# Side-chain replacements in an antibody Fv designed against YojE

The target was YojE from Bacillaceae, or possibly one domain of it: MDYQHLLTEYRKLWNNRQLEESNLLNSEETLKEAIRRELLDENSHPRVRKGKYEKFYTASKRLLASSLKDSDKTSLLEIYVEIMENL

The starting binder was an antibody Fv: VH: QVQLQQSGPRLVRPSQTLSLTCAISGDSDESQPPIYSWIRQSPSRGLEWLGRTNFKFPGSDDYAVSVKSRITVNPDTSRNQFTLQLNSVTPEDTALYYCARLLKRLRSFYYYFKYWGQGTLVTVSS VL: QSALTQPASVSGSPGQSITISCTGTSSDTGSINYVSWYQQHPDKAPKVLLYEVSKRPSGVSSRFSGSKSGNTASLTISGLQAEDQADYHCSSKAGLRTWVFGGGTKLTVL

The site was largely helical and rich in glutamate. One stretch of the target supplied Glu28, Glu29, Lys32, Glu33 and Arg36, while another, from Glu78 to Asn86, mixed further acids with the nonpolar Ile79, Val81 and Ile83.

Binder residues are marked HC (heavy chain) or LC (light chain), and unmarked residues are the target's. Numbering is sequential along each chain and follows no antibody scheme. All structures, and all judgments of whether binding rose, fell or held, were computed rather than measured. Each variant was compared with the reference, meaning the best design up to that point.

## 1. HC Leu106 to glutamate

The first variant had glutamate in place of HC Leu106, a CDR-H3 residue with no consistent target contact. Predicted binding was essentially unchanged, and the starting design remained the reference. The glutamate also stayed clear of the target, which probably explains why its charge was tolerated.

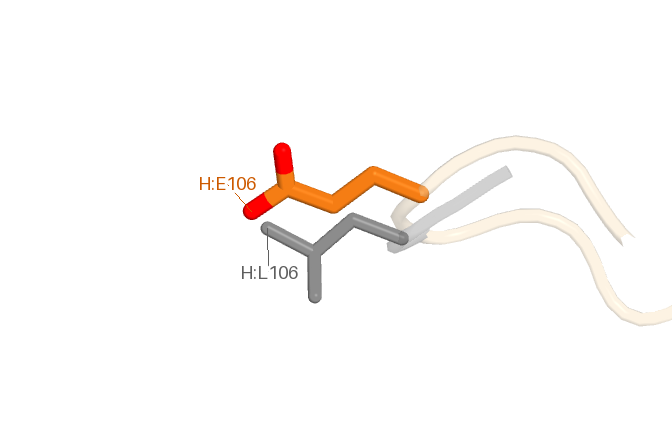
Glutamate (orange) in place of HC Leu106 (gray), with no target residue (blue in other close-ups) near enough to draw. These views use one predicted model apiece and draw its polar contacts as dashes; a bond that most other predictions lack is treated as absent in the text.

## 2. HC Lys104 to glutamine

Glutamine was put in place of HC Lys104, which rested against Asn86 from CDR-H3. This reduced predicted binding. The variant could not be placed reliably on the target, so its contacts were unknown. Glutamine is polar but neutral and shorter, suggesting that the lysine's charge or reach mattered at this acidic site.

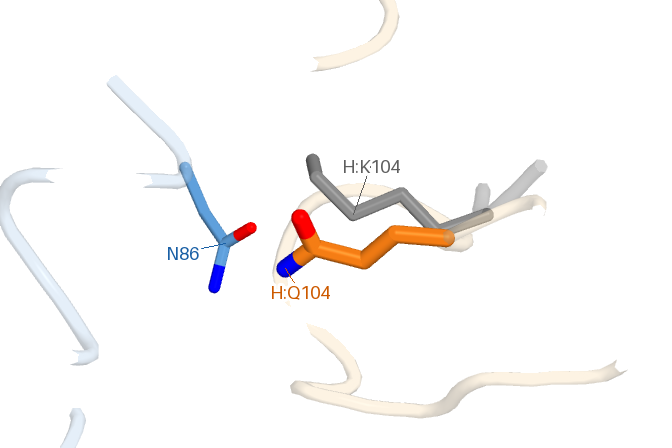
Glutamine in place of HC Lys104, shown with target Asn86.

## 3. HC Phe109 to methionine, HC Tyr110 to glutamine

This variant combined methionine in place of HC Phe109 with glutamine in place of HC Tyr110, both in CDR-H3. The phenylalanine had lain against Lys32, Arg36, Ile83 and Asn86, and the tyrosine had touched and hydrogen-bonded to Glu28. Predicted binding was greatly reduced, and no dependable complex emerged. Flexible chains were probably poor substitutes for broad rings, although the loss could not be assigned to either replacement alone.

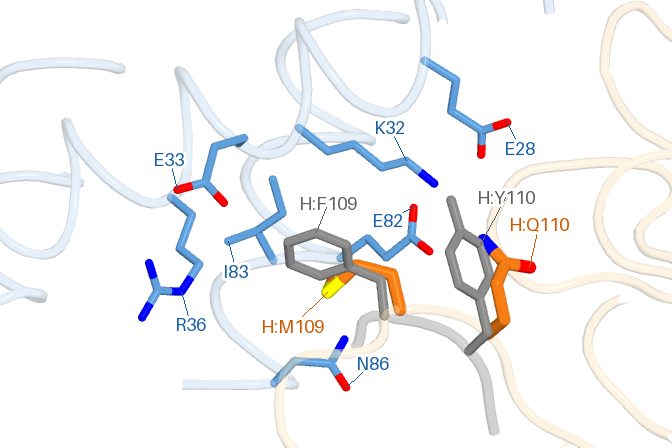
Methionine in place of HC Phe109 and glutamine in place of HC Tyr110, among target residues including Glu28, Lys32, Arg36, Ile83 and Asn86.

## 4. LC Tyr34 to serine

In CDR-L1, serine was tried in place of LC Tyr34, which leaned on Glu29 and hydrogen-bonded to it. Predicted binding improved, and this variant became the reference.

The serine made no lasting contact, but HC Tyr110 moved its hydrogen bond from Glu28 to Glu29 and settled against that residue. HC Pro33 met Asn86, HC Phe109 left it, and LC Lys93 lost its salt bridge to Glu82. Removing the bulky ring may have given HC Tyr110 a better seat.

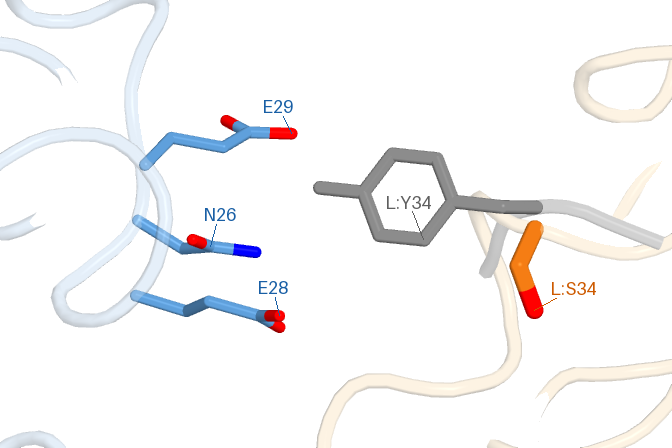
Serine in place of LC Tyr34, near target Asn26, Glu28 and Glu29.

## 5. HC Tyr112 to tryptophan

Next came tryptophan in place of HC Tyr112, a CDR-H3 residue that did not regularly touch the target. With predicted binding about the same, the reference was kept. The larger ring found no partner either, so it apparently added nothing to the interface.

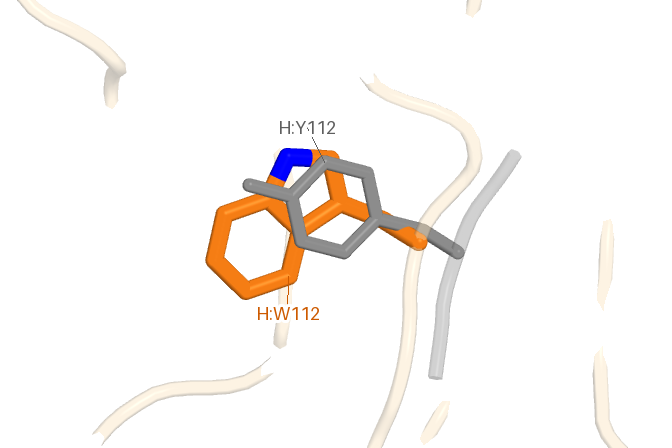
Tryptophan in place of HC Tyr112, with no target residue close enough to show.

## 6. HC Tyr110 to arginine

Arginine was introduced in place of HC Tyr110, which now lay against Glu29 and hydrogen-bonded to it. The result was a large reduction in predicted binding, with no trustworthy geometry to inspect. Arginine can pair with glutamate, but charge seemingly could not make up for the tyrosine's flat ring and well-placed hydroxyl.

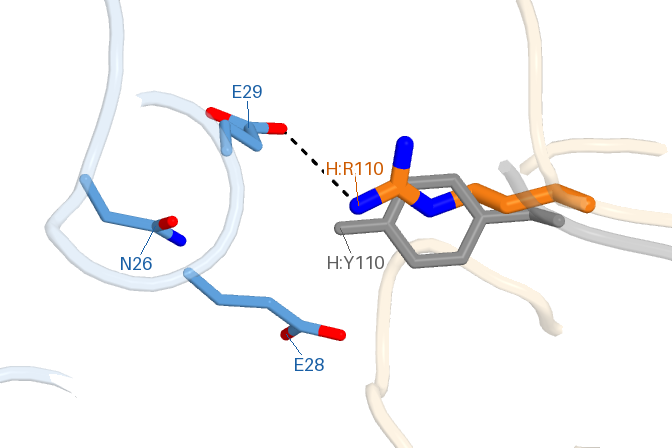
Arginine in place of HC Tyr110, with target Asn26, Glu28 and Glu29.

## 7. HC Lys104 to leucine

This variant carried leucine in place of HC Lys104, the neighbour of Asn86. Predicted binding was sharply reduced, and the binder's position became uncertain. Leucine offers hydrocarbon without a charged tip, so, as with glutamine, the lysine appeared to contribute more than simple packing.

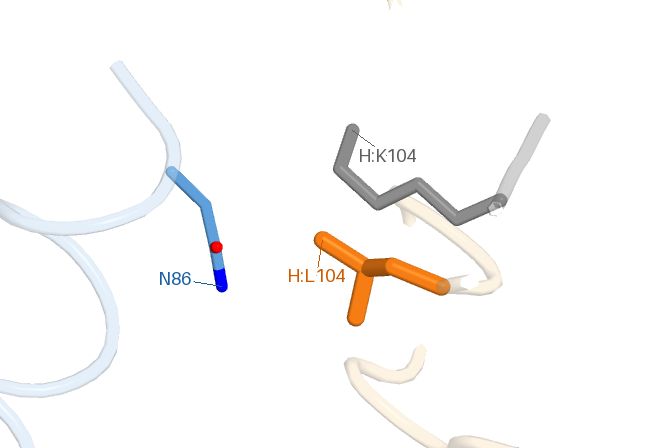
Leucine in place of HC Lys104, beside target Asn86.

## 8. HC Arg107 to leucine

Leucine was tested in place of HC Arg107, a CDR-H3 residue that formed a salt bridge with Glu33 but also sat near the positive Arg36. Predicted binding was reduced. The leucine had no stable contact, although LC Lys93 regained its bridge to Glu82. In this reference, the attraction to Glu33 probably outweighed any repulsion from Arg36.

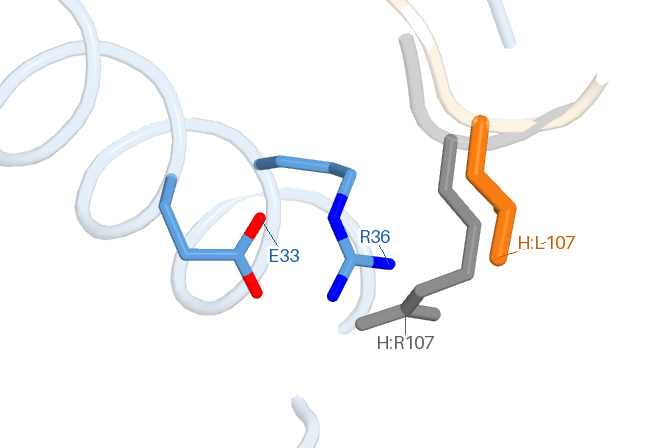
Leucine in place of HC Arg107, with target Glu33 and Arg36.

## 9. HC Tyr111 to glutamate

Here glutamate stood in place of HC Tyr111, which hydrogen-bonded to Asn86 from CDR-H3. The replacement left predicted binding about level and was not carried forward. The hydrogen bond disappeared, the new carboxylate lay near the like-charged Glu82, and LC Lys93 switched its salt bridge from Glu28 to Glu82. That switch may have cushioned the repulsion, or the hydrogen bond may have been worth little.

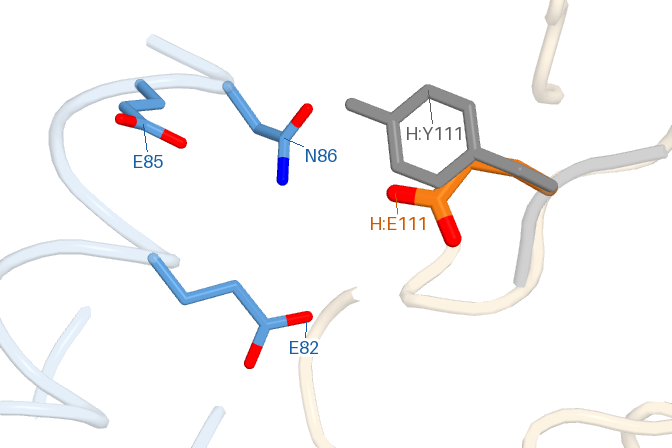
Glutamate in place of HC Tyr111, near target Glu82, Glu85 and Asn86.

## 10. HC Tyr110 to lysine

Lysine was put in place of HC Tyr110, still the packing and hydrogen-bonding partner of Glu29. Predicted binding fell steeply, and the complex could not be modelled with confidence. As with arginine, a flexible cation seemed unable to do the ring's job, even beside acidic residues.

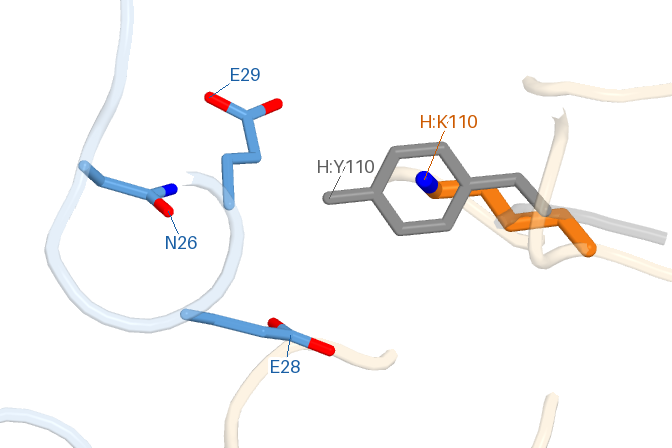
Lysine in place of HC Tyr110, with target Asn26, Glu28 and Glu29.

## 11. HC Phe55 to methionine, HC Leu103 to glycine

Methionine in place of HC Phe55, in CDR-H2, came together with glycine in place of HC Leu103, in CDR-H3. Neither original residue consistently touched the target. The pair improved predicted binding, and both entered the reference.

The new residues also stayed off the target, while HC Pro33 lost contact with Asn86 and HC Phe57 with Glu85. The contacts therefore did not explain the gain. Altered loop conformation was a possibility, but neither replacement was tested alone.

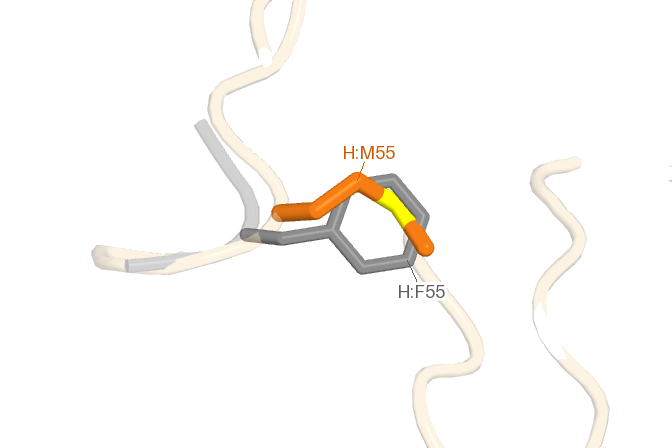
Methionine in place of HC Phe55, with no target residue within drawing range.

## 12. LC Arg97 to asparagine

In CDR-L3, asparagine was tried in place of LC Arg97, which only grazed Val81, Glu82 and Glu85. Predicted binding was greatly reduced, leaving no reliable picture of the contacts. Electrostatic attraction extends beyond direct contact, so a long cation near these glutamates may have mattered more than its light touch implied.

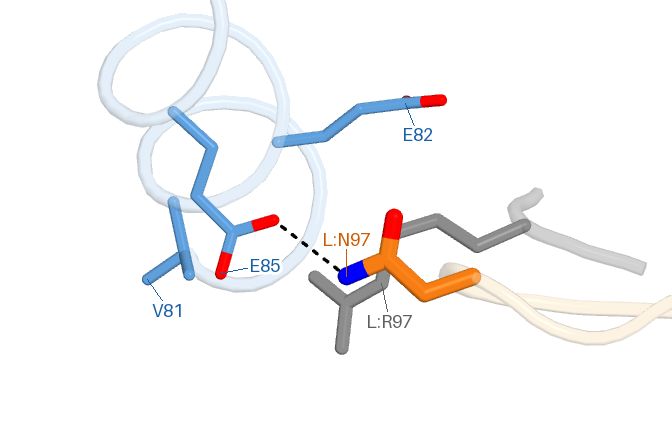
Asparagine in place of LC Arg97, near target Val81, Glu82 and Glu85.

## 13. HC Lys104 to histidine, HC Phe109 to glutamine

This variant had histidine in place of HC Lys104, which touched Asn86, and glutamine in place of HC Phe109, which now lay across Lys32, Glu33 and Ile83. A large drop in predicted binding followed, with no credible binding arrangement. Histidine is mostly neutral and glutamine lacks a nonpolar face, so lost charge, lost packing or both could have been responsible.

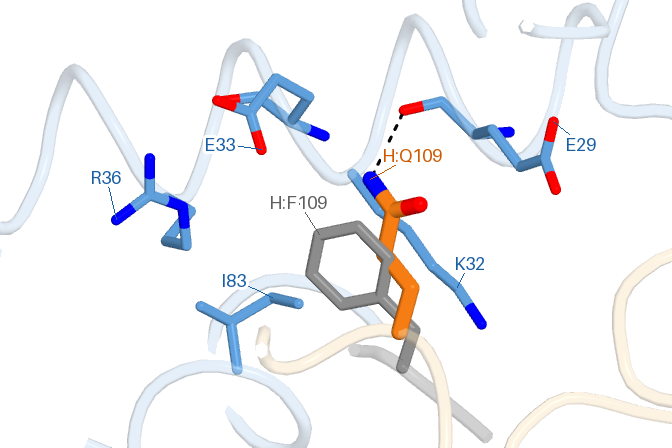
Glutamine in place of HC Phe109, among target Glu29, Lys32, Glu33, Arg36 and Ile83.

## 14. HC Phe109 to arginine

Arginine in place of HC Phe109 altered only the residue covering Lys32, Glu33 and Ile83. Predicted binding was severely reduced, and the new contacts could not be established. The ring probably suited Ile83 and the hydrocarbon stems of its charged neighbours, whereas arginine would have brought positive charge toward Lys32 and Arg36.

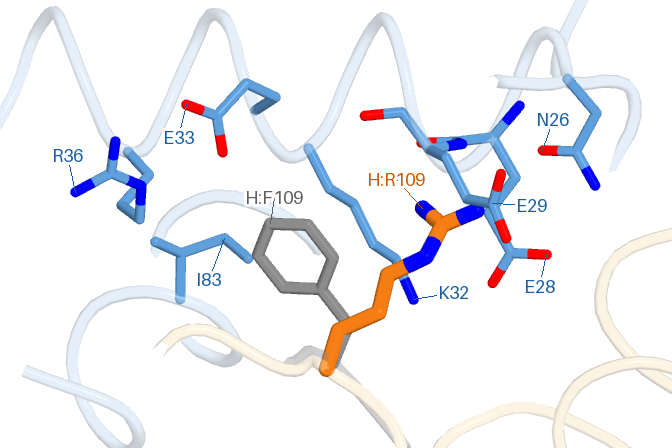
Arginine in place of HC Phe109, overlaid on the reference pose, with target residues including Lys32, Glu33, Arg36 and Ile83.

## 15. HC Tyr110 to isoleucine

Isoleucine was tested in place of HC Tyr110, which retained its contact and hydrogen bond with Glu29. This reduced predicted binding greatly and left the docking uncertain. Hydrophobic bulk alone seemed insufficient, since branched isoleucine has neither the flat shape nor the hydroxyl of tyrosine.

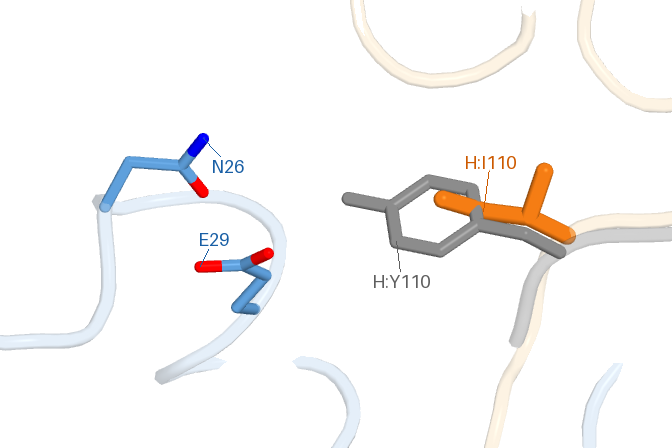
Isoleucine in place of HC Tyr110, with target Asn26 and Glu29.

## 16. LC Trp99 to tyrosine

Tyrosine was introduced in place of LC Trp99, a CDR-L3 residue without a persistent target contact. Predicted binding improved, making this the reference. The tyrosine did not engage the target either, but HC Pro33 returned to Asn86, HC Phe57 returned to Glu85, and HC Arg52 gained a salt bridge with Glu82. This end of CDR-L3 usually abuts the heavy chain, so a smaller ring may have let those loops settle differently.

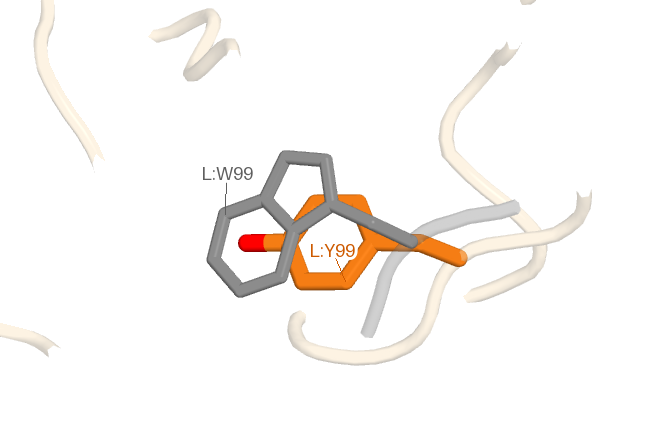
Tyrosine in place of LC Trp99, with no target residue near enough to appear.

## 17. HC Leu106 to glutamate

Glutamate in place of HC Leu106 was tried on the updated reference, where the leucine still had no regular target partner. Once more predicted binding was effectively unchanged, and the leucine stayed. The glutamate formed no lasting contact, consistent with a position outside the interface.

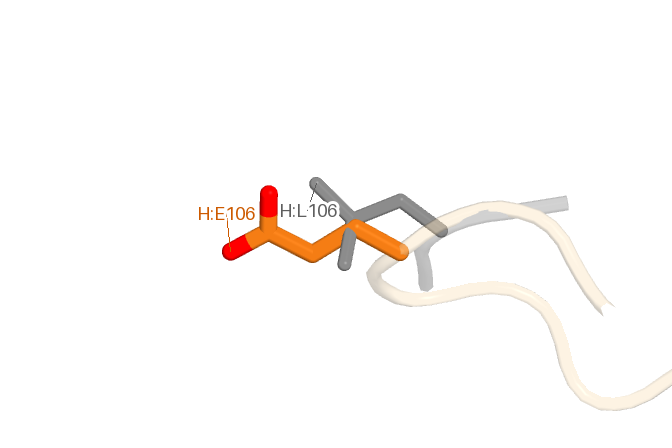
Glutamate in place of HC Leu106, with no target residue close enough to draw.

## The resulting design and what the site favors

The best design was variant 16, carrying LC Ser34, HC Met55, HC Gly103 and LC Tyr99. Its predicted binding was greatly improved over the start, although the modelled interface was only moderately confident.

Its sequence was: VH: QVQLQQSGPRLVRPSQTLSLTCAISGDSDESQPPIYSWIRQSPSRGLEWLGRTNMKFPGSDDYAVSVKSRITVNPDTSRNQFTLQLNSVTPEDTALYYCARLGKRLRSFYYYFKYWGQGTLVTVSS VL: QSALTQPASVSGSPGQSITISCTGTSSDTGSINSVSWYQQHPDKAPKVLLYEVSKRPSGVSSRFSGSKSGNTASLTISGLQAEDQADYHCSSKAGLRTYVFGGGTKLTVL

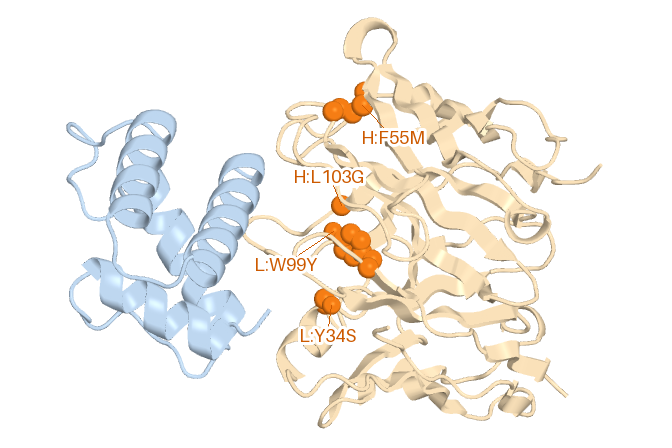
The whole final complex, with the target pale blue, the binder pale orange and the side chains that differ from the start as orange spheres.

None of the retained residues consistently touched the target. The predictions favored smaller side chains at these supporting positions, with the main contact residues left intact.

In CDR-H3, they favored phenylalanine at HC 109, over Lys32, Glu33 and Ile83, and tyrosine at HC 110, hydrogen-bonded to Glu29. They also favored long, positive side chains at HC 104, beside Asn86, and at LC 97, whose arginine bridged Glu82 and Glu85 in the final model. Arginine was preferred to leucine at HC 107, though its bridge to Glu33 was absent by the end. HC Arg52 at Glu82, LC Lys93 at Glu28 and LC Leu96 against Glu78, Ile79 and Glu82 also lined the interface, but were never varied. HC 106, HC 111 and HC 112 tolerated the replacements tried, without benefit.

The predictions argued against neutralizing the tested cations, and against trading the rings at HC 109 and HC 110 for flexible, branched or positive side chains. Acidic as the site was, they favored aromatic packing at those positions, with positive charge kept around it.